# Reshaping a minibinder against a Chromobacterium lysozyme inhibitor domain

The target, a C-type lysozyme inhibitor domain-containing protein from Chromobacterium: MKNKLLLPLALLPVLAWADCGAGAKTVFACTTKAGKKVELCDAGKTIRYAFGKPGAPEIALSVERKRASTGQWTGVGSPSYTVNVPNGDTVYTVFWGVDRNVESLPVEAGVHVYVKEKWAATVYCSGKKPILQEMEDIKLPAEVI

The starting minibinder: DIEEELKAFLKLVDSFTDDNVKLFKYLRKEARKNKQFVMFNKIKKKLYNKFKKDPKFIKFIKKVLE

This is the structural model for those sequences.
């Protein structure tokens, strides 16, 4: 008799590339200058992060909501929001902000990557492509700063 | 990347002198130039939370906004 024990493959579905899927809300999405996608989904119990080429993500994460965190700043003229998604020693910080104290109203948006709490890389959203952001007032633990 | 300089500023600010106003404005300008103003806002939030009822801090922030 053959033993048909199927090993579970712990690869998460790539829901972030089509959209966040049923039961989830897209809270951040952008296209980088290199044509890669950044997507952040609120799926209720989990926060999902995906990065890479459409249909072929390099990174796809799903973390418990309580392990993610948010930074919220609505002070003088320059609102900004972050969501931090941990994966072991790495943290992906999705960020968006507009500087209303500068005439051109520049937007900063993208992902900072921290490894063992040290900055490793930043990927910026393209200034020529639409940016979706709904991270304002997201109900997550406040980030420790 | 000025993140470490901003963290060091936050740890060392025990007074709200004119020299610290100038340093804060300089770090703000550098954060804008380096596309790090979202990270600069994180440091501003920590300053506001720590000192929001301190009258010396209120004077400091008014000078910064000038």
């Amino acid at each position: 008799m053959k033993n048909k024990l199927l090993l579970p493959l712990a690869l998460l579905p790539v829901l972030a590339w089509a959209d966040c899927g049923a039961g989830a809300k897209t809270v951040f999405a952008c296209t980088t200058k290199a044509g890669k996608k950044v997507e952040l989904c609120d799926a209720g119990k989990t926060i999902r992060y995906a990065f890479g080429k459409p249909g072929a993500p390099e990174i796809a994460l799903s973390v418990e909501r309580k392990r993610a965190s948010t930074g919220q700043w609505t002070g003088v003229g320059s609102p900004s929001y972050t969501v931090n998604v941990p994966n072991g020693d790495t943290v992906y910080t999705v960020f968006w902000g507009v500087d209303r104290n500068v005439e051109s109203l520049p937007v900063e948006a993208g992902v900072h990557v921290y490894v063992k709490e040290k900055w490793a890389a930043t990927v910026y959203c393209s200034g020529k492509k639409p940016i979706l952001q709904e991270m304002e007032d997201i109900k997550l633990p406040a980030e420790v700063i | 990347d000025i993140e470490e300089e901003l963290k060091a500023f936050l740890k060392l600010v025990d007074s709200f002198t004119d020299d610290n106003v100038k340093l804060f404005k300089y770090l703000r300008k550098e954060a804008r130039k380096n596309k790090q103003f979202v990270m600069f806002n994180k440091i501003k939030k920590k300053l506001y939370n720590k000192f929001k009822k301190d009258p010396k801090f209120i004077k400091f922030i008014k000078k910064v906004l000038e």

The site lay across the target's strands and nearby loops, mixing aromatic residues (Trp73, Phe95, Tyr114) with acidic ones (Asp99, Glu108, Glu143). The binder met it mainly through its third helix. Every residue named below with a number above 66 belongs to the target, and the rest to the binder.

All structures and effects here were predicted by computer, and none was measured. Each design was made from, and compared with, the best so far, called the template.

## 1. Positions 32, 36 and 42

The first design put glutamate in place of Arg32, phenylalanine in place of Gln36 and alanine in place of Lys42. Arg32 and Lys42 had formed salt bridges with Asp99 and Glu143, while Gln36 made a backbone hydrogen bond to Glu108.

Computed binding went down, and the binder could not be placed reliably. Removing two positive charges from an acidic site was a plausible cause.

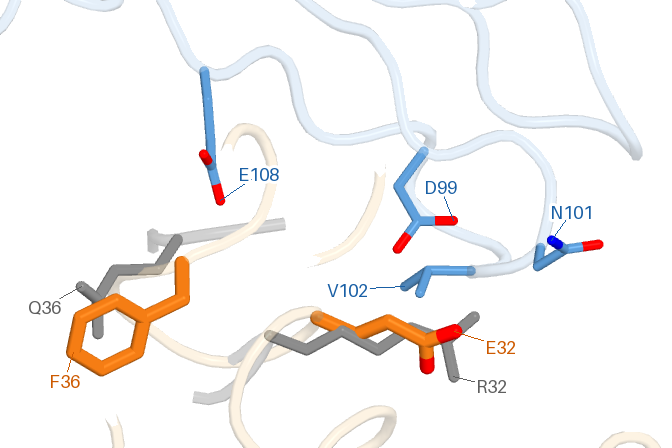
Glu32 and Phe36 overlaid on the template's pose near Asp99 and Glu108, with old side chains gray, new ones orange and target residues blue. The close-ups each come from a single predicted structure, whose polar contacts are dashed; only those that persist from model to model count as bonds in the text.

## 2. Positions 35, 41 and 45

Leucine went in place of Lys35, which touched Glu108 and Tyr124, phenylalanine in place of Asn41, and threonine in place of Lys45. The latter two had rested on Trp73, with Asn41 hydrogen-bonding to Ser78 and Ser80, and Lys45 to Gln72.

The swaps were predicted to be deleterious, leaving the pose uncertain. Phenylalanine's side chain cannot make asparagine's hydrogen bonds, which may have mattered.

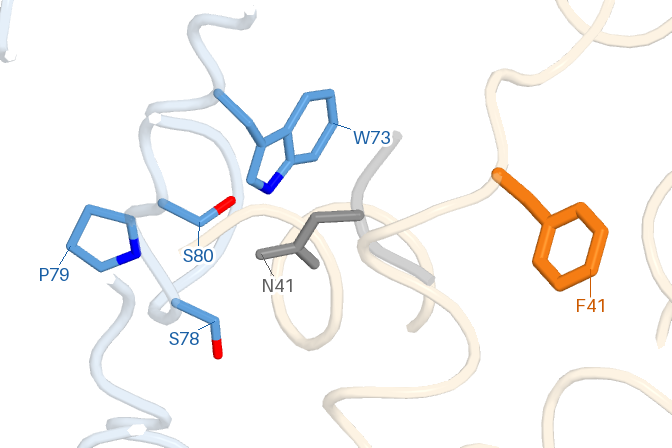
Phe41 overlaid on the template's pose near Trp73, Ser78 and Ser80.

## 3. Positions 1, 42 and 44

This design had methionine in place of Asp1, arginine in place of Lys42 and methionine in place of Lys44. Asp1 had grazed Trp119, Lys42 contacted Glu143 and Ile145, and Lys44 lay against Trp73.

Computed binding went up sharply, and this became the template. Arg42 kept lysine's contacts, reached Thr82 and hydrogen-bonded to Asn84, as its broad guanidinium group can serve several partners. Met1 and Met44 put nonpolar side chains against Trp119 and Trp73. Any of the three could have contributed.

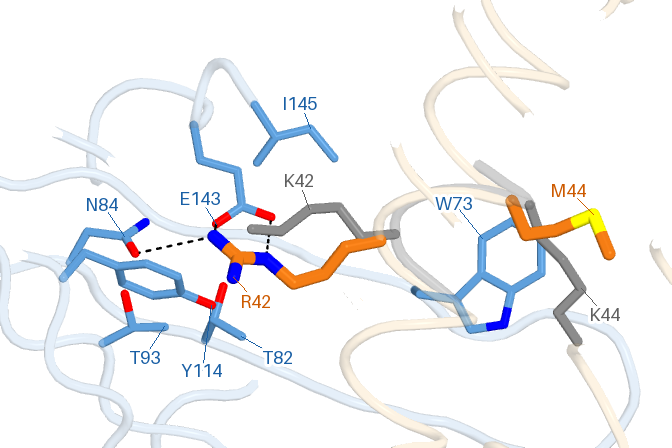
Arg42 and Met44 with Trp73, Thr82, Asn84 and Glu143.

## 4. Positions 35, 37 and 42

Next came arginine in place of Lys35, tyrosine in place of Phe37 and glutamine in place of Arg42. Lys35 had touched Glu108 and Tyr124, Phe37 covered Gly97 to Asp99, and Arg42 linked Asn84 and Glu143.

The set was predicted to be strongly deleterious. Arg35 preserved the packing, but Tyr37 traded Gly97 and Val98 for Ser78. Neutral Gln42 lost both the salt bridge and the hydrogen bond, a likely cost.

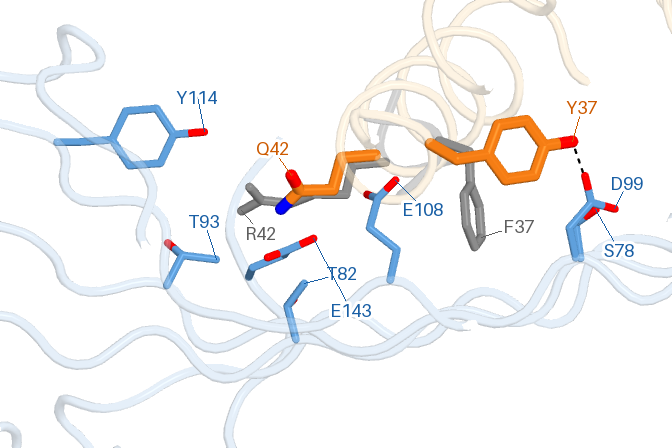
Tyr37 and Gln42 with Ser78, Asp99 and Glu143.

## 5. Positions 7, 42 and 65

Valine was tried in place of Lys7, which brushed Glu117, glutamate in place of Arg42, the partner of Glu143, and alanine in place of Leu65, which touched Val76.

Computed binding went down steeply. Val7 made no lasting contact, Ala65 still met Val76, and Glu3 lost Tyr114. Glu42 set a negative charge beside Glu143, suggesting repulsion.

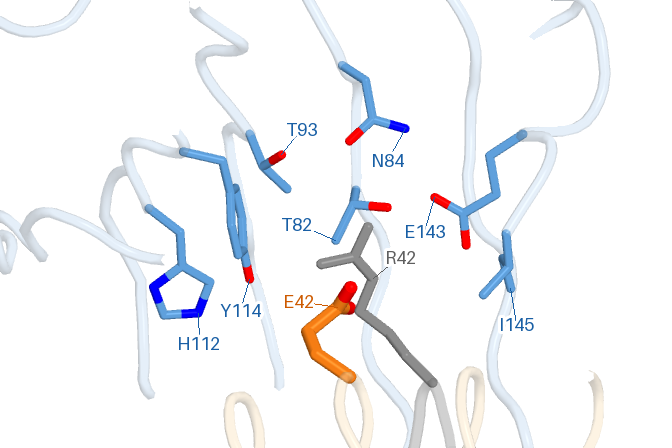
Glu42 with Thr82, Asn84 and Glu143.

## 6. Positions 20, 42 and 44

Glutamate went in place of Asn20, which had no regular partner, and lysine in place of both Arg42, beside Asn84 and Glu143, and Met44, on Trp73.

A strongly deleterious effect was predicted. Glu20 stayed off the interface and Lys44 still met Trp73, but Lys42 only skimmed Glu143 and Ile145. Positive charge alone seemed insufficient at 42, although losing methionine may also have counted.

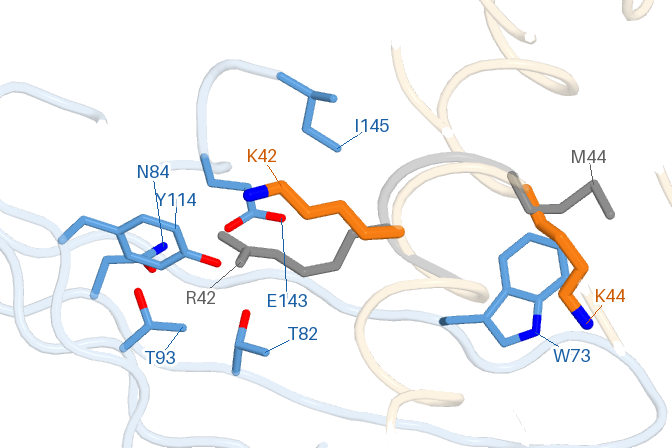
Lys42 and Lys44 with Trp73, Glu143 and Ile145.

## 7. Positions 37, 41 and 43

The swaps were asparagine in place of Phe37, histidine in place of Asn41 and methionine in place of Ile43. Phe37 had covered Gly97 to Asp99, Asn41 bonded to Ser78 and Ser80, and Ile43 grazed Ile145.

Computed binding went far down, with no dependable pose. Histidine is polar too, but its ring may not have matched asparagine's hydrogen-bond geometry.

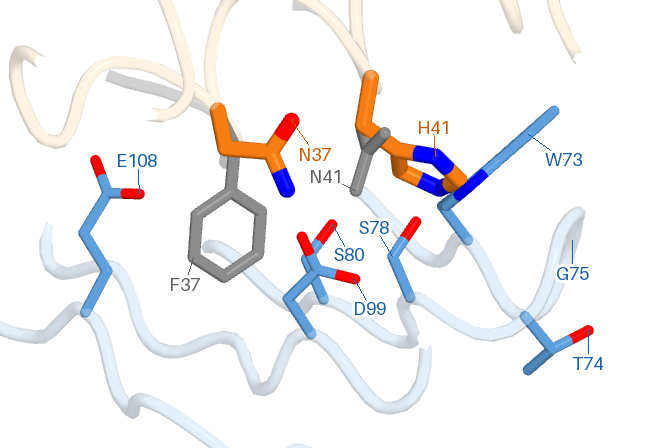
Asn37 and His41 overlaid on the template's pose near Trp73, Ser80 and Asp99.

## 8. Positions 37, 45 and 49

Histidine went in place of Phe37, on Gly97 to Asp99, alanine in place of Lys45, against Gln72 and Trp73, and lysine in place of Asn49, which lacked a steady partner.

The combination was predicted to be beneficial and became the template. His37 kept only the backbone bond to Glu108, Ala45 made faint contact, and Lys49 found no partner, so these positions did not explain the gain. A subtle repositioning might have: Asn41 gained a hydrogen bond to Trp73, Lys7 reached Ile145, and Lys46 moved its hydrogen bond from Ile145's backbone to Glu143's.

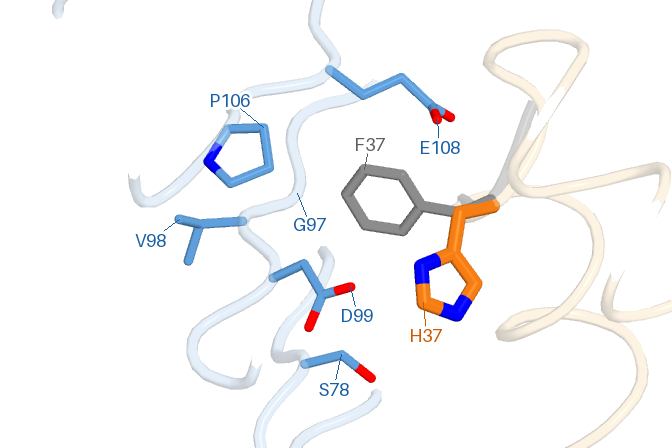
His37 with Gly97, Asp99 and Glu108.

## 9. Positions 35, 37 and 44

This design used glycine in place of Lys35, phenylalanine in place of His37 and glutamate in place of Met44. The old residues had contacted Tyr124, Glu108 and Trp73, respectively.

Computed binding went down a long way. Phe37 regained its broad packing and Gly35 made a backbone bond to Tyr124, but the contacts just gained by Lys7, Asn41 and Lys46 vanished. Glu44 still met Trp73, perhaps a poor neighbor for a carboxylate.

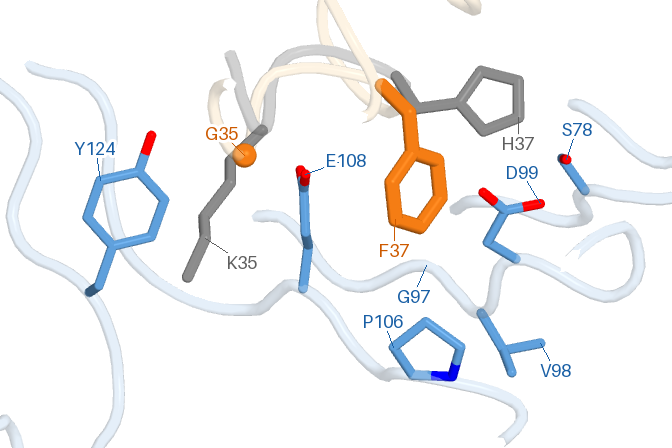
Phe37 and Gly35 with Asp99, Glu108 and Tyr124.

## 10. Positions 45, 46 and 48

Proline went in place of Ala45, methionine in place of Lys46 and tryptophan in place of Tyr48. Ala45 had grazed Trp73, Tyr48 lay against it, and Lys46 held Glu143 and Ile145.

The swaps were predicted to be highly deleterious, and the pose became doubtful. Proline lacks a backbone amide hydrogen and could have distorted the third helix.

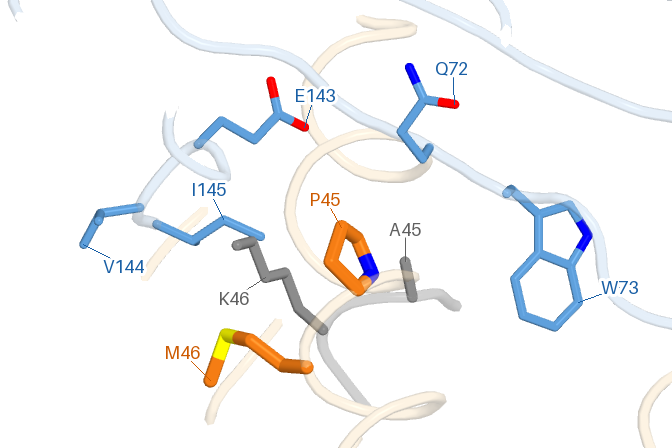
Met46 and Pro45 with Trp73, Glu143 and Ile145.

## 11. Positions 1, 41 and 45

Here valine stood in place of Met1, glycine in place of Asn41 and methionine in place of Ala45. Met1 had touched Trp119, Asn41 bonded to Trp73, Ser78 and Ser80, and Ala45 brushed Gln72 and Trp73.

Down went computed binding, by a wide margin and without a trustworthy pose. Glycine removed the side chain at 41 and may also have loosened the helix.

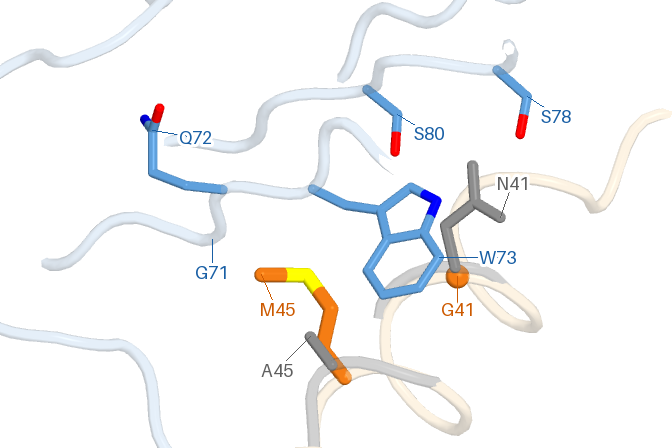
Gly41 and Met45 overlaid on the template's pose near Gln72, Trp73 and Ser80.

## 12. Positions 35, 37 and 38

Arginine went in place of Lys35, beside Tyr124, glutamine in place of His37, bonded to Glu108, and tyrosine in place of Val38, nestled against Ser80, Phe95 and Glu108.

A large deleterious effect was predicted, with the binder's placement unclear. Tyrosine may have been too bulky for valine's space.

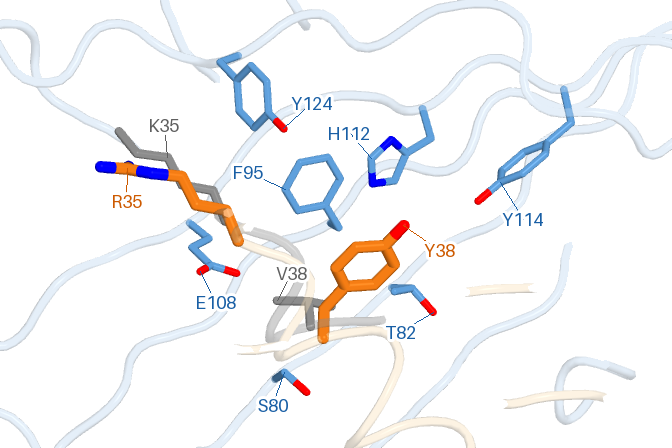
Tyr38 and Arg35 with Ser80, Phe95 and Tyr124.

## 13. Positions 1, 35 and 36

This design carried alanine in place of Met1, phenylalanine in place of Lys35 and arginine in place of Gln36. Their respective partners had been Trp119, Tyr124 and Glu108.

Computed binding went down heavily. Alanine offers little surface to a tryptophan, but without a reliable pose the cause remained open.

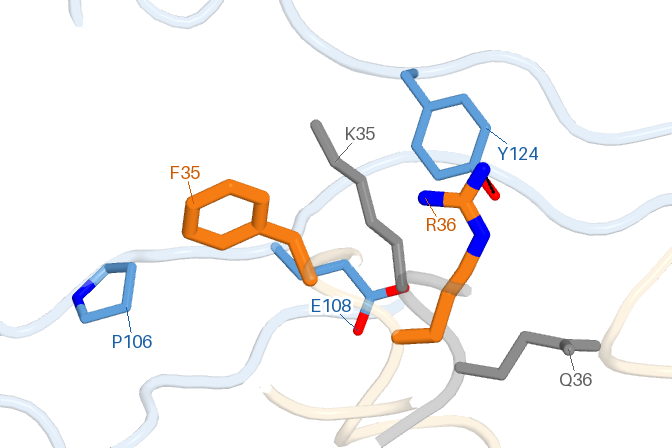
Phe35 and Arg36 with Glu108 and Tyr124.

## 14. Positions 34, 38 and 41

Leucine went in place of Asn34, which skimmed Tyr124, tyrosine in place of Val38, on Ser80 and Phe95, and arginine in place of Asn41, bonded to Trp73, Ser78 and Ser80.

These were predicted to be very deleterious, and no convincing pose emerged. Two larger side chains one helical turn apart probably crowded the area around Ser80.

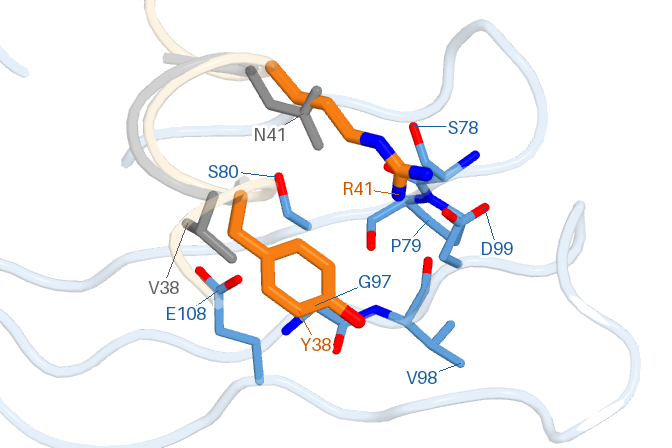
Tyr38 and Arg41 overlaid on the template's pose near Ser78, Ser80 and Glu108.

## 15. Positions 32, 35 and 36

The design placed lysine in place of Arg32, glycine in place of Lys35 and leucine in place of Gln36. These had contacted Asp99, Tyr124 and Glu108, respectively.

Computed binding went down markedly, and the pose was unresolved. Lysine kept the charge at 32, but the swaps together may have unsettled the turn into the third helix.

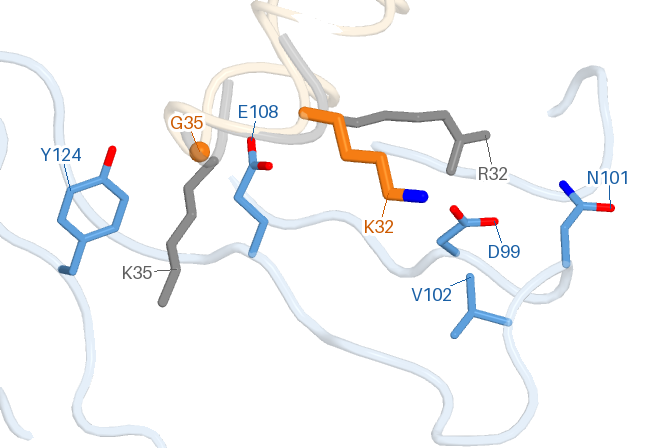
Gly35 and Lys32 overlaid on the template's pose near Asp99, Glu108 and Tyr124.

## 16. Positions 1, 3 and 37

Valine went in place of Met1, on Trp119, methionine in place of Glu3, hydrogen-bonded to Tyr114, and arginine in place of His37, whose backbone bonded to Glu108.

The result was predicted to be deleterious. Arg37 added a salt bridge to Glu108 and a hydrogen bond to Pro106's backbone, but Val1 lost Trp119 and Met3 only brushed Tyr114 and Trp119. Losses at the binder's N-terminus may have outweighed the new bonds.

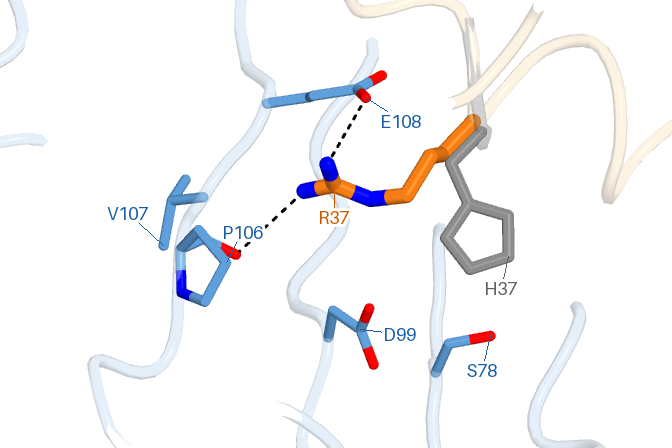
Arg37 with Asp99, Pro106 and Glu108.

## What the predictions favor

Design 8 was the best overall, with a confidently modelled interface and computed binding far above the start. It carried Met1, Arg42 and Met44 from design 3, plus His37, Ala45 and Lys49.

Its sequence: MIEEELKAFLKLVDSFTDDNVKLFKYLRKEARKNKQHVMFNRIMAKLYKKFKKDPKFIKFIKKVLE

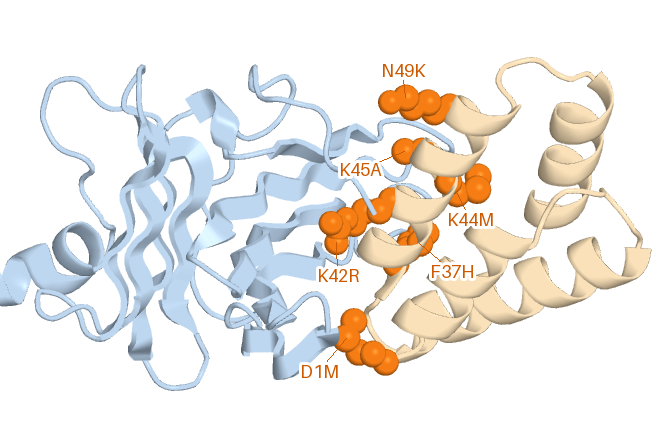
The final complex, with the target pale blue, the binder pale orange and changed side chains as orange spheres.

Swaps always came in threes, so preferences at single positions are inferences. The predictions favor a third helix with compact valine at 38 against Phe95, asparagine at 41 bonding to Trp73, Ser78 and Ser80, and arginine at 42 spanning Asn84 and Glu143. Around that core they favor methionine on the tryptophans at 1 and 44, glutamate at 3 for Tyr114, and basic residues at 32, 35 and 46. Positions 36 to 38 held Glu108 through their backbones, with histidine at 37 in the best combination.

The predictions argue against bulk at 38, any of the replacements tried at 41 or 42, acidic residues facing Asp99 or Glu143, and proline or glycine within the third helix.